# Refining a minibinder against ribonuclease H

The starting design is a 66-residue minibinder that lays its second helix against strands and loops of ribonuclease H from Mycolicibacterium smegmatis. All structures and outcomes are computed rather than measured, with each effect coming from a comparison of predicted interfaces.

Target sequence: MSQDPVIIHTDGGCRPNPGPGGWGAVLRHREHVREMFGGEAAVTSNNRMELTAPIMALEALTRPVTVHLYTDSTYVRNGITKWVLGWERNGWMTAAKQPVKNVDLWQRLQAACARHQVEWFWVKGHSGIGDNELADELATRGLQEAVGLTTSSAGTSLR

Starting design: QESELERRGYRRAYRALRKELSEDEADDIMFRAAIDGRFSGAQESEVDRQASEFARAEIRAVRASR

Here is the predicted structure of the unmutated complex.
């Protein structure tokens, strides 16, 4: 039997931006579902969280598989479809000869994608795809846990 | 389509995991097992034992990781 794809929906963001952030991912394969999330209490950005979500989801896959990866991030879309090929060829520099932002995560994403057969699907936010909404909820939960652990006693870290 | 023996292996493993582990822990384990094709090609005489052994090993690994 041919292998069904792993369907991944991702989201990420910061409140405020820049500021603390969260990321979320929903992975589906046949009837099996895995929910992932995390957060960053230190200052980060929407773009970094939008990159982190697919990285973490892809890295969780222990064998090469076909992946259908959904994101509503225009930043990720532009990088994958327009920018990364040129950056690879010019050593990760902008036209103004400055280092590209988020090179660390772009390179990590490329490495994670290279282990699989990844097809990207670009969706509008709140387009009625339930797993996209769940990924957003997971990202919010990741952010809140990274900073919302403040509800513990004053002696407990909330970072 | 997955064989009935494969599905039987997954169901038996899941039930064993859930006796000791949370839904989130069991879902993670089962997702990885499905990706790996854990019970692909399983024989009827072995599938239940393989599922039980798999579940027990995973329960031990989870407990050891805390």

Binder F31 sits centrally, against target L27, R28, H29, H32, V33 and R34, while binder A34 and I35 rest on target H32 and H29, respectively. Salt bridges join binder E2 to target R30, binder D28 to target R34, and binder D36 to target R63.

Every replacement is made in the binder, starting from the baseline, the best design so far.

## Trial 1

Problem: What happens with A13->V in helix 1 and D27->F, D28->F and D36->E in helix 2?

Solution: The variant is predicted to bind worse, and no reliable pose emerges. Phenylalanine cannot maintain D28's salt bridge to target R34, a plausible cost, though the other replacements may contribute.

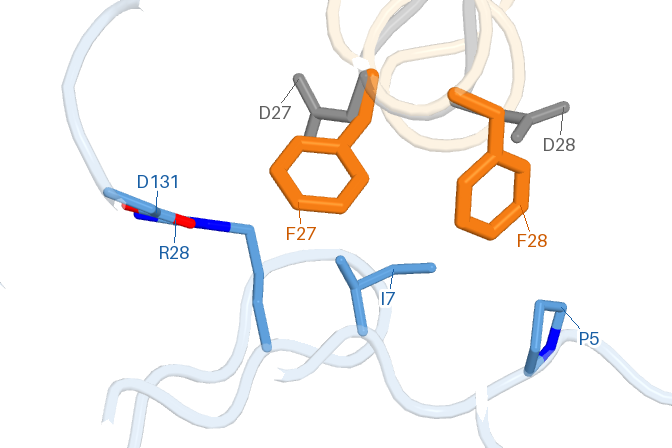
D28->F and D27->F near target P5, I7, R28 and D131, with the old binder laid onto the new pose, old side chains gray, new ones orange and target residues blue. Dashes in these pictures mark polar contacts in a single prediction; the text counts only contacts that most of the models share.

## Trial 2

Problem: How does the design respond to R8->E in helix 1 and M30->F, R32->Y and D36->E in helix 2?

Solution: It is predicted to bind worse, and its placement becomes uncertain. Of the original residues, only D36 engages the target firmly, at T62 and R63. Lengthening it while adding aromatic rings nearby may disturb the helix's fit.

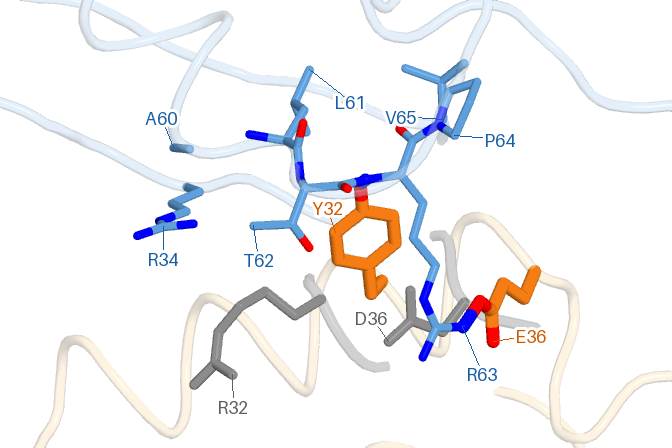
R32->Y and D36->E with target R34, T62, R63 and neighbouring residues.

## Trial 3

Problem: What follows from D28->M and A33->I in helix 2, Q43->S in a loop and D48->E in helix 3?

Solution: Predicted binding is worse, with no dependable pose. Only D28 has a steady target contact beforehand, so suspicion falls on uncharged methionine, which cannot form a salt bridge with target R34.

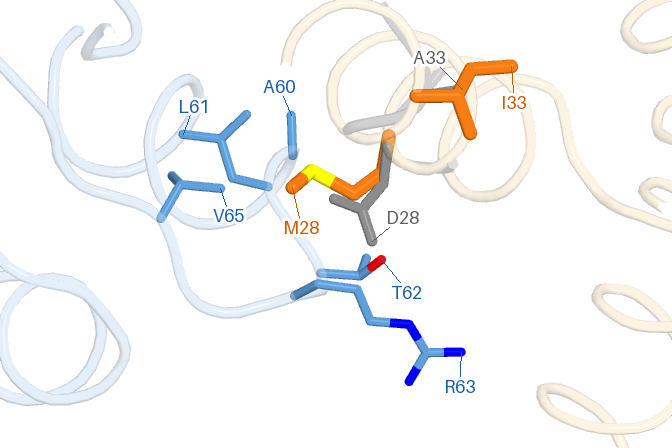
D28->M and A33->I near target L61, T62 and R63, with the old binder laid onto the new pose.

## Trial 4

Problem: What do D27->L, D28->Y and F31->G do to helix 2?

Solution: This design is predicted to bind worse and cannot be placed with confidence. Glycine removes the central aromatic ring and tends to loosen helices, while tyrosine gives up the charge facing target R34. Either could account for the decline.

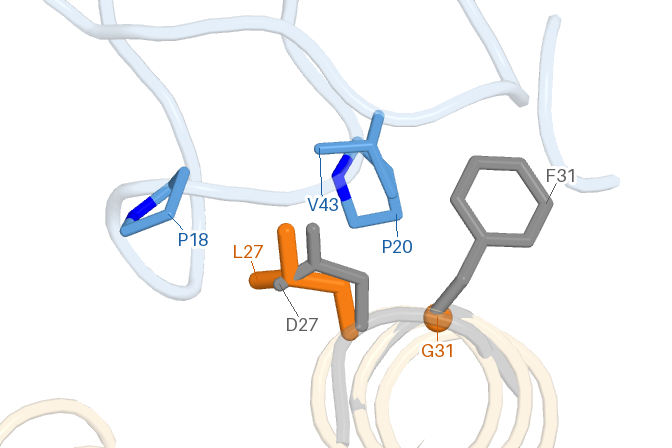
F31->G and D27->L near target P18, P20 and V43, with the old binder overlaid on the new pose.

## Trial 5

Problem: How do M30->G and A34->P in helix 2 fare with G37->I in the following loop?

Solution: The binder is predicted to bind worse, without a settled pose. In the baseline, A34 rests on target H32 and M30 grazes it. Glycine and proline both destabilize helices, so they may deform this binding face.

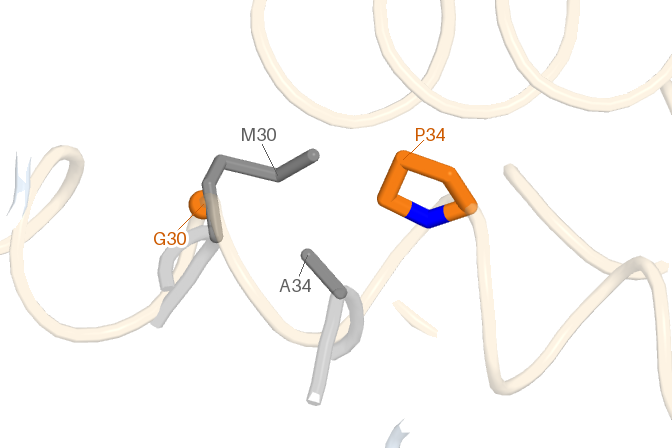
A34->P and M30->G, with the old binder overlaid on the new pose and no target residue near enough to draw.

## Trial 6

Problem: What comes of M30->I and R32->Q in helix 2?

Solution: The variant is predicted to bind about as well, so the baseline stays. Like methionine, I30 only brushes target H32. Whereas R32 has no steady partner, Q32 hydrogen-bonds to target T62 and lies against R63. Binder Q1 also picks up target R30 and E31, but binder E2 and D28 lose packing, perhaps offsetting the gains.

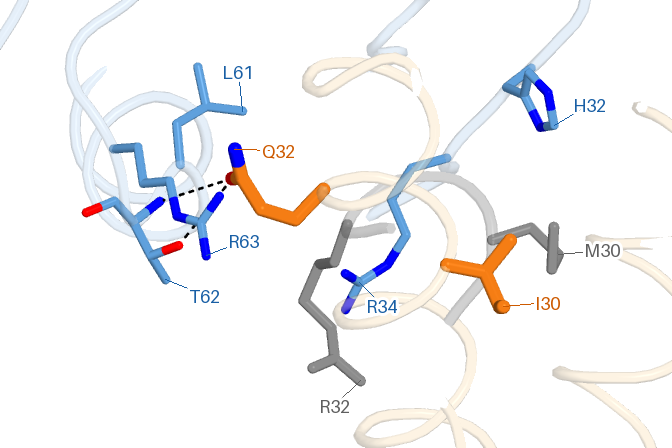
R32->Q and M30->I with target H32, R34, T62 and R63.

## Trial 7

Problem: What is the effect of M30->L and D36->E, both in helix 2?

Solution: The design is predicted to bind worse, and its pose is unreliable. Both replacements are conservative. The longer glutamate might upset D36's bonds to target T62 and R63, but its effect cannot be separated from that of leucine.

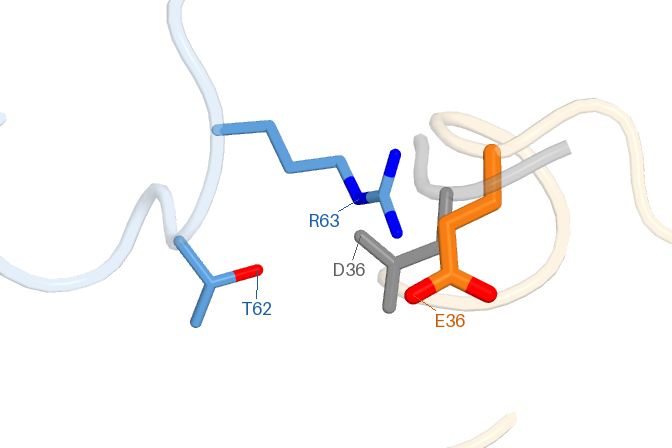
D36->E with target T62 and R63.

## Trial 8

Problem: What happens when E2->R near the N-terminus joins D27->F and I35->L in helix 2?

Solution: Binding is predicted to worsen, with no trustworthy pose. Arginine reverses the charge that pairs with target R30, and leucine reshapes the side chain resting on target H29. These are possible causes, as is the bulk added at position 27.

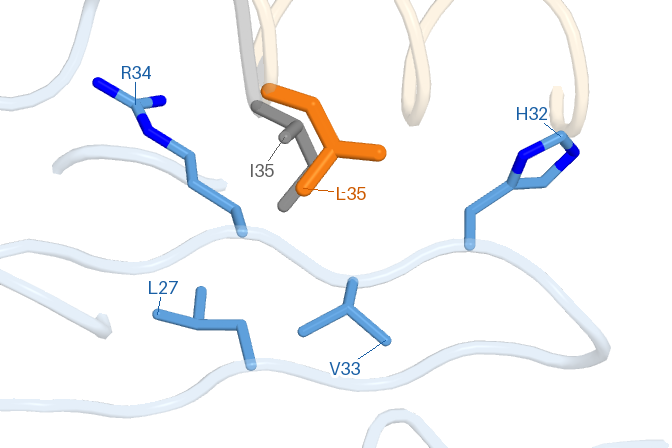
I35->L near target L27, H32, V33 and R34, with the old binder laid onto the new pose.

## Trial 9

Problem: How does D27->F in helix 2 fare alongside R38->S in the following loop?

Solution: The variant is predicted to bind worse and finds no convincing placement. D27 only skims target V33, and R38 has no steady partner, so lost contacts explain little. Every variant carrying F27 fares worse, suggesting that the ring fits poorly, although it is never tested alone.

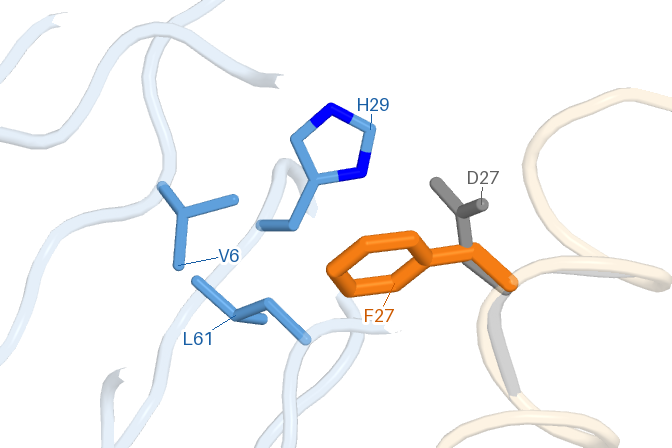
D27->F near target V6, H29 and L61, with the old binder overlaid on the new pose.

## Trial 10

Problem: What results from D24->R and D27->N in helix 2?

Solution: The design is predicted to bind far better and becomes the baseline. D24 has no steady contact, but the longer R24 reaches target F37, and arginine is well suited to lying against aromatic rings. N27 still only skims target V33. Binder F31 gains packing on target L61, and the backbone of binder I35 hydrogen-bonds to target R63. The added contacts and reduced negative charge may both help, but neither replacement is isolated.

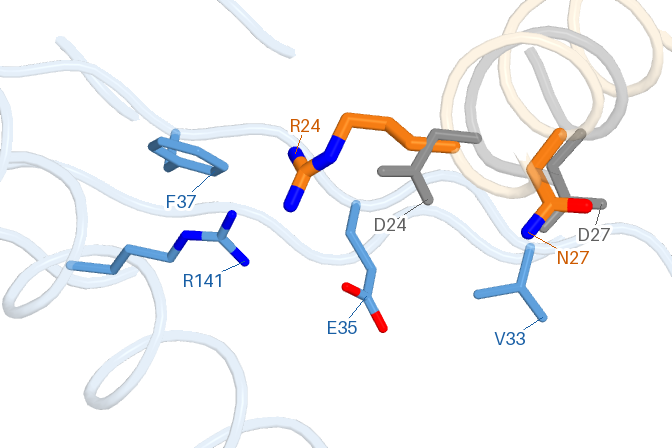
D24->R and D27->N with target V33, E35, F37 and R141.

## Trial 11

Problem: What do K19->R in helix 1 and A33->S in helix 2 bring?

Solution: Predicted binding is essentially unchanged, and neither is kept. These positions lack steady target contacts before and after. A new hydrogen bond from binder Q1 to target D4 brings no evident benefit.

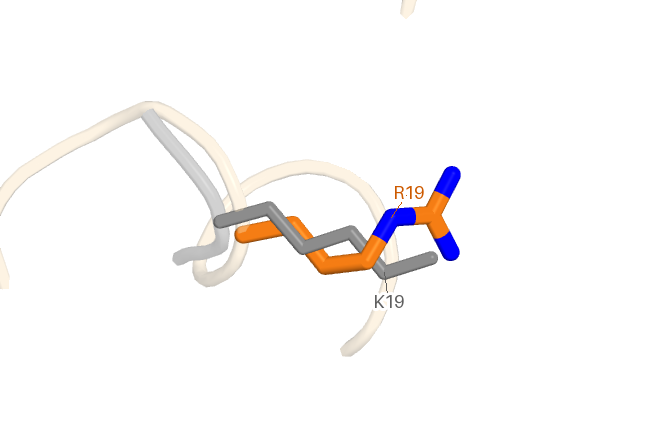
K19->R, with no target residue near enough to draw.

## Trial 12

Problem: How do M30->I and R32->Q fare with the loop replacements Q43->E and S45->E?

Solution: The prediction is that this variant probably binds worse, so it is set aside. Q32 removes a positive charge near target R34 and hydrogen-bonds to T62, while I30 only brushes target H32 and the glutamates find no steady partner. Binder R24 leaves target F37 for a salt bridge with E35, and binder F31 loses target L61. The lost packing may outweigh the polar gains.

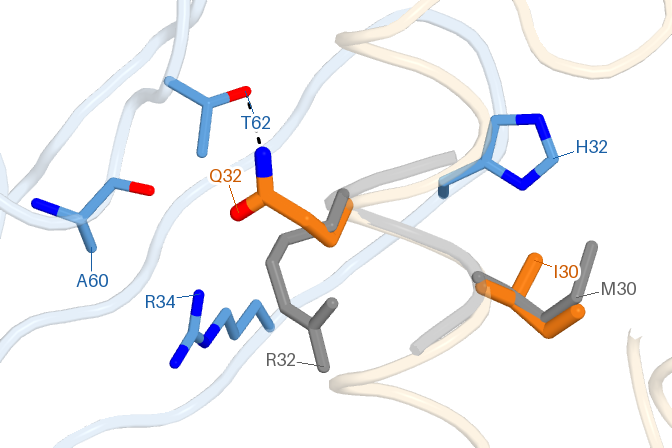
R32->Q and M30->I with target H32, R34, A60 and T62.

## Trial 13

Problem: What about M30->I, R32->Q and Q43->E with Y14->K in helix 1?

Solution: This combination is predicted to bind better and becomes the baseline. Q32 again trades a like-charge encounter with target R34 for a hydrogen bond to T62. Now branched I30 settles against target H32 and binder R24 keeps target F37, though binder F31 still loses target L61. Gaining K14, retaining S45 or both must explain the difference from trial 12, presumably indirectly, since neither steadily contacts the target.

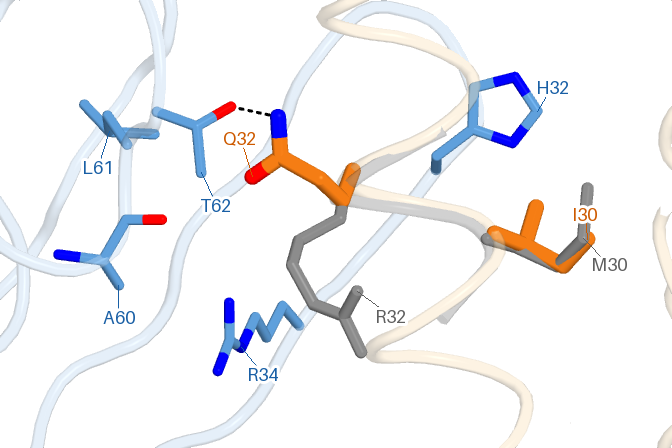
R32->Q and M30->I with target H32, R34, L61 and T62.

## Trial 14

Problem: What follows from D36->E in helix 2 and Q50->L in helix 3?

Solution: The variant is predicted to bind about equally well and is not kept. E36 preserves the hydrogen bond to target T62, and its backbone bonds to target R63 as that of binder I35 lets go. Position 50 has no steady contact either way. Glutamate is thus tolerated here, which cautions against blaming it alone for earlier declines.

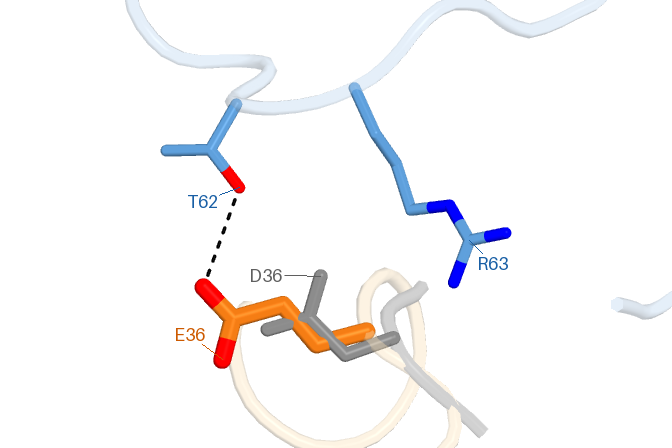
D36->E beside target T62 and R63.

## Trial 15

Problem: How does the design respond to E2->Y near the N-terminus, L5->E in helix 1 and S65->A in helix 3?

Solution: It is predicted to bind better, and all three are carried forward. E2 forms a salt bridge with target R30 but sits near the like-charged E31. Neutral Y2 lies against both, hydrogen-bonds to E31 and retains a hydrogen bond to target H32. This may explain the gain, although E5 and A65, without steady contacts, could contribute indirectly.

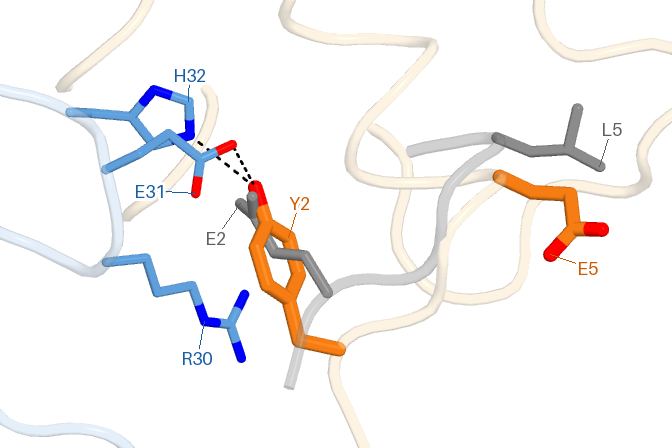
E2->Y and L5->E with target R30, E31 and H32.

## Trial 16

Problem: What happens with Y2->A near the N-terminus and F31->W and Q32->V in helix 2?

Solution: The design is predicted to bind far worse, so the baseline stands. A2 and V32 scarcely reach the target, forfeiting hydrogen bonds to its E31, H32 and T62. The larger W31 reaches target V6, L61 and the backbone of L27 but leaves R28 and H29. Binder E6 also loses a salt bridge to target R30. Any of the replacements could share the blame.

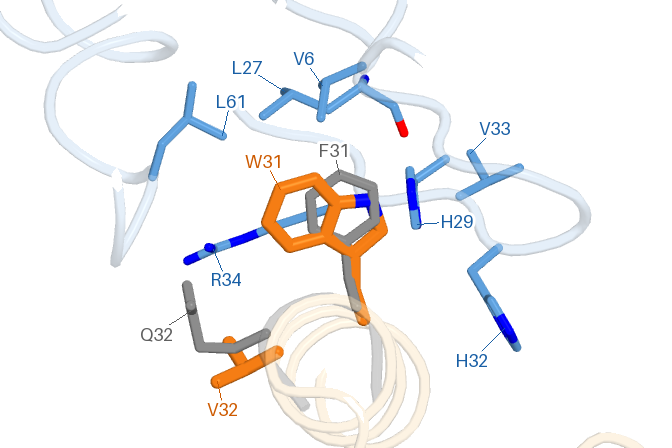
F31->W and Q32->V with target V6, L27, H29, H32, R34 and L61.

## What the target wants

The best design comes from trial 15 and is predicted to bind far better than the start, with a confidently modelled interface. It carries E2->Y, L5->E, Y14->K, D24->R, D27->N, M30->I, R32->Q, Q43->E and S65->A.

Final design: QYSEEERRGYRRAKRALRKELSEREANDIIFQAAIDGRFSGAEESEVDRQASEFARAEIRAVRAAR

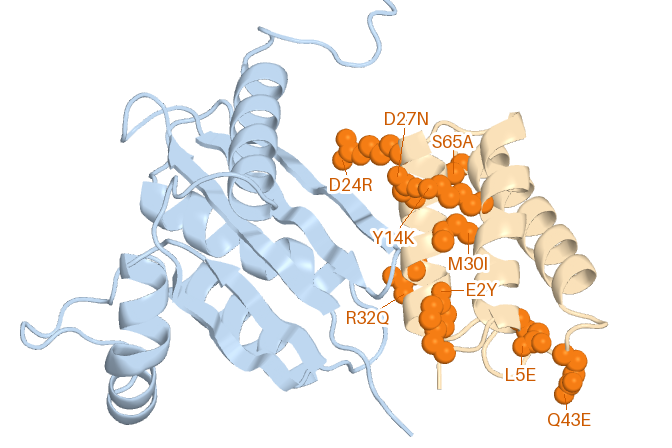
The final complex, with the target pale blue, the binder pale orange and side chains that differ from the start as orange spheres.

The predictions favor an intact helix 2 that presents F31 to the target stretch from L27 to R34. Compact hydrophobic side chains surround it: binder I30 and A34 on target H32, and binder I35 on target H29 and L61.

Around this core, they favor an acid at binder position 28 for target R34, and hydrogen-bonding side chains at 32 and 36 for target T62. At the edges, they favor binder R24 on target F37, accompanied by a small, neutral N27, and binder Y2 across target R30, E31 and H32, with binder E6 pairing with R30.

They disfavor combinations that put glycine or proline in helix 2, place a large hydrophobic residue at 27, remove the acid at 28, swap F31 for glycine or tryptophan, or strip the hydrogen-bonding groups from 2 and 32. Because every trial combines replacements, each preference for a single position remains an inference.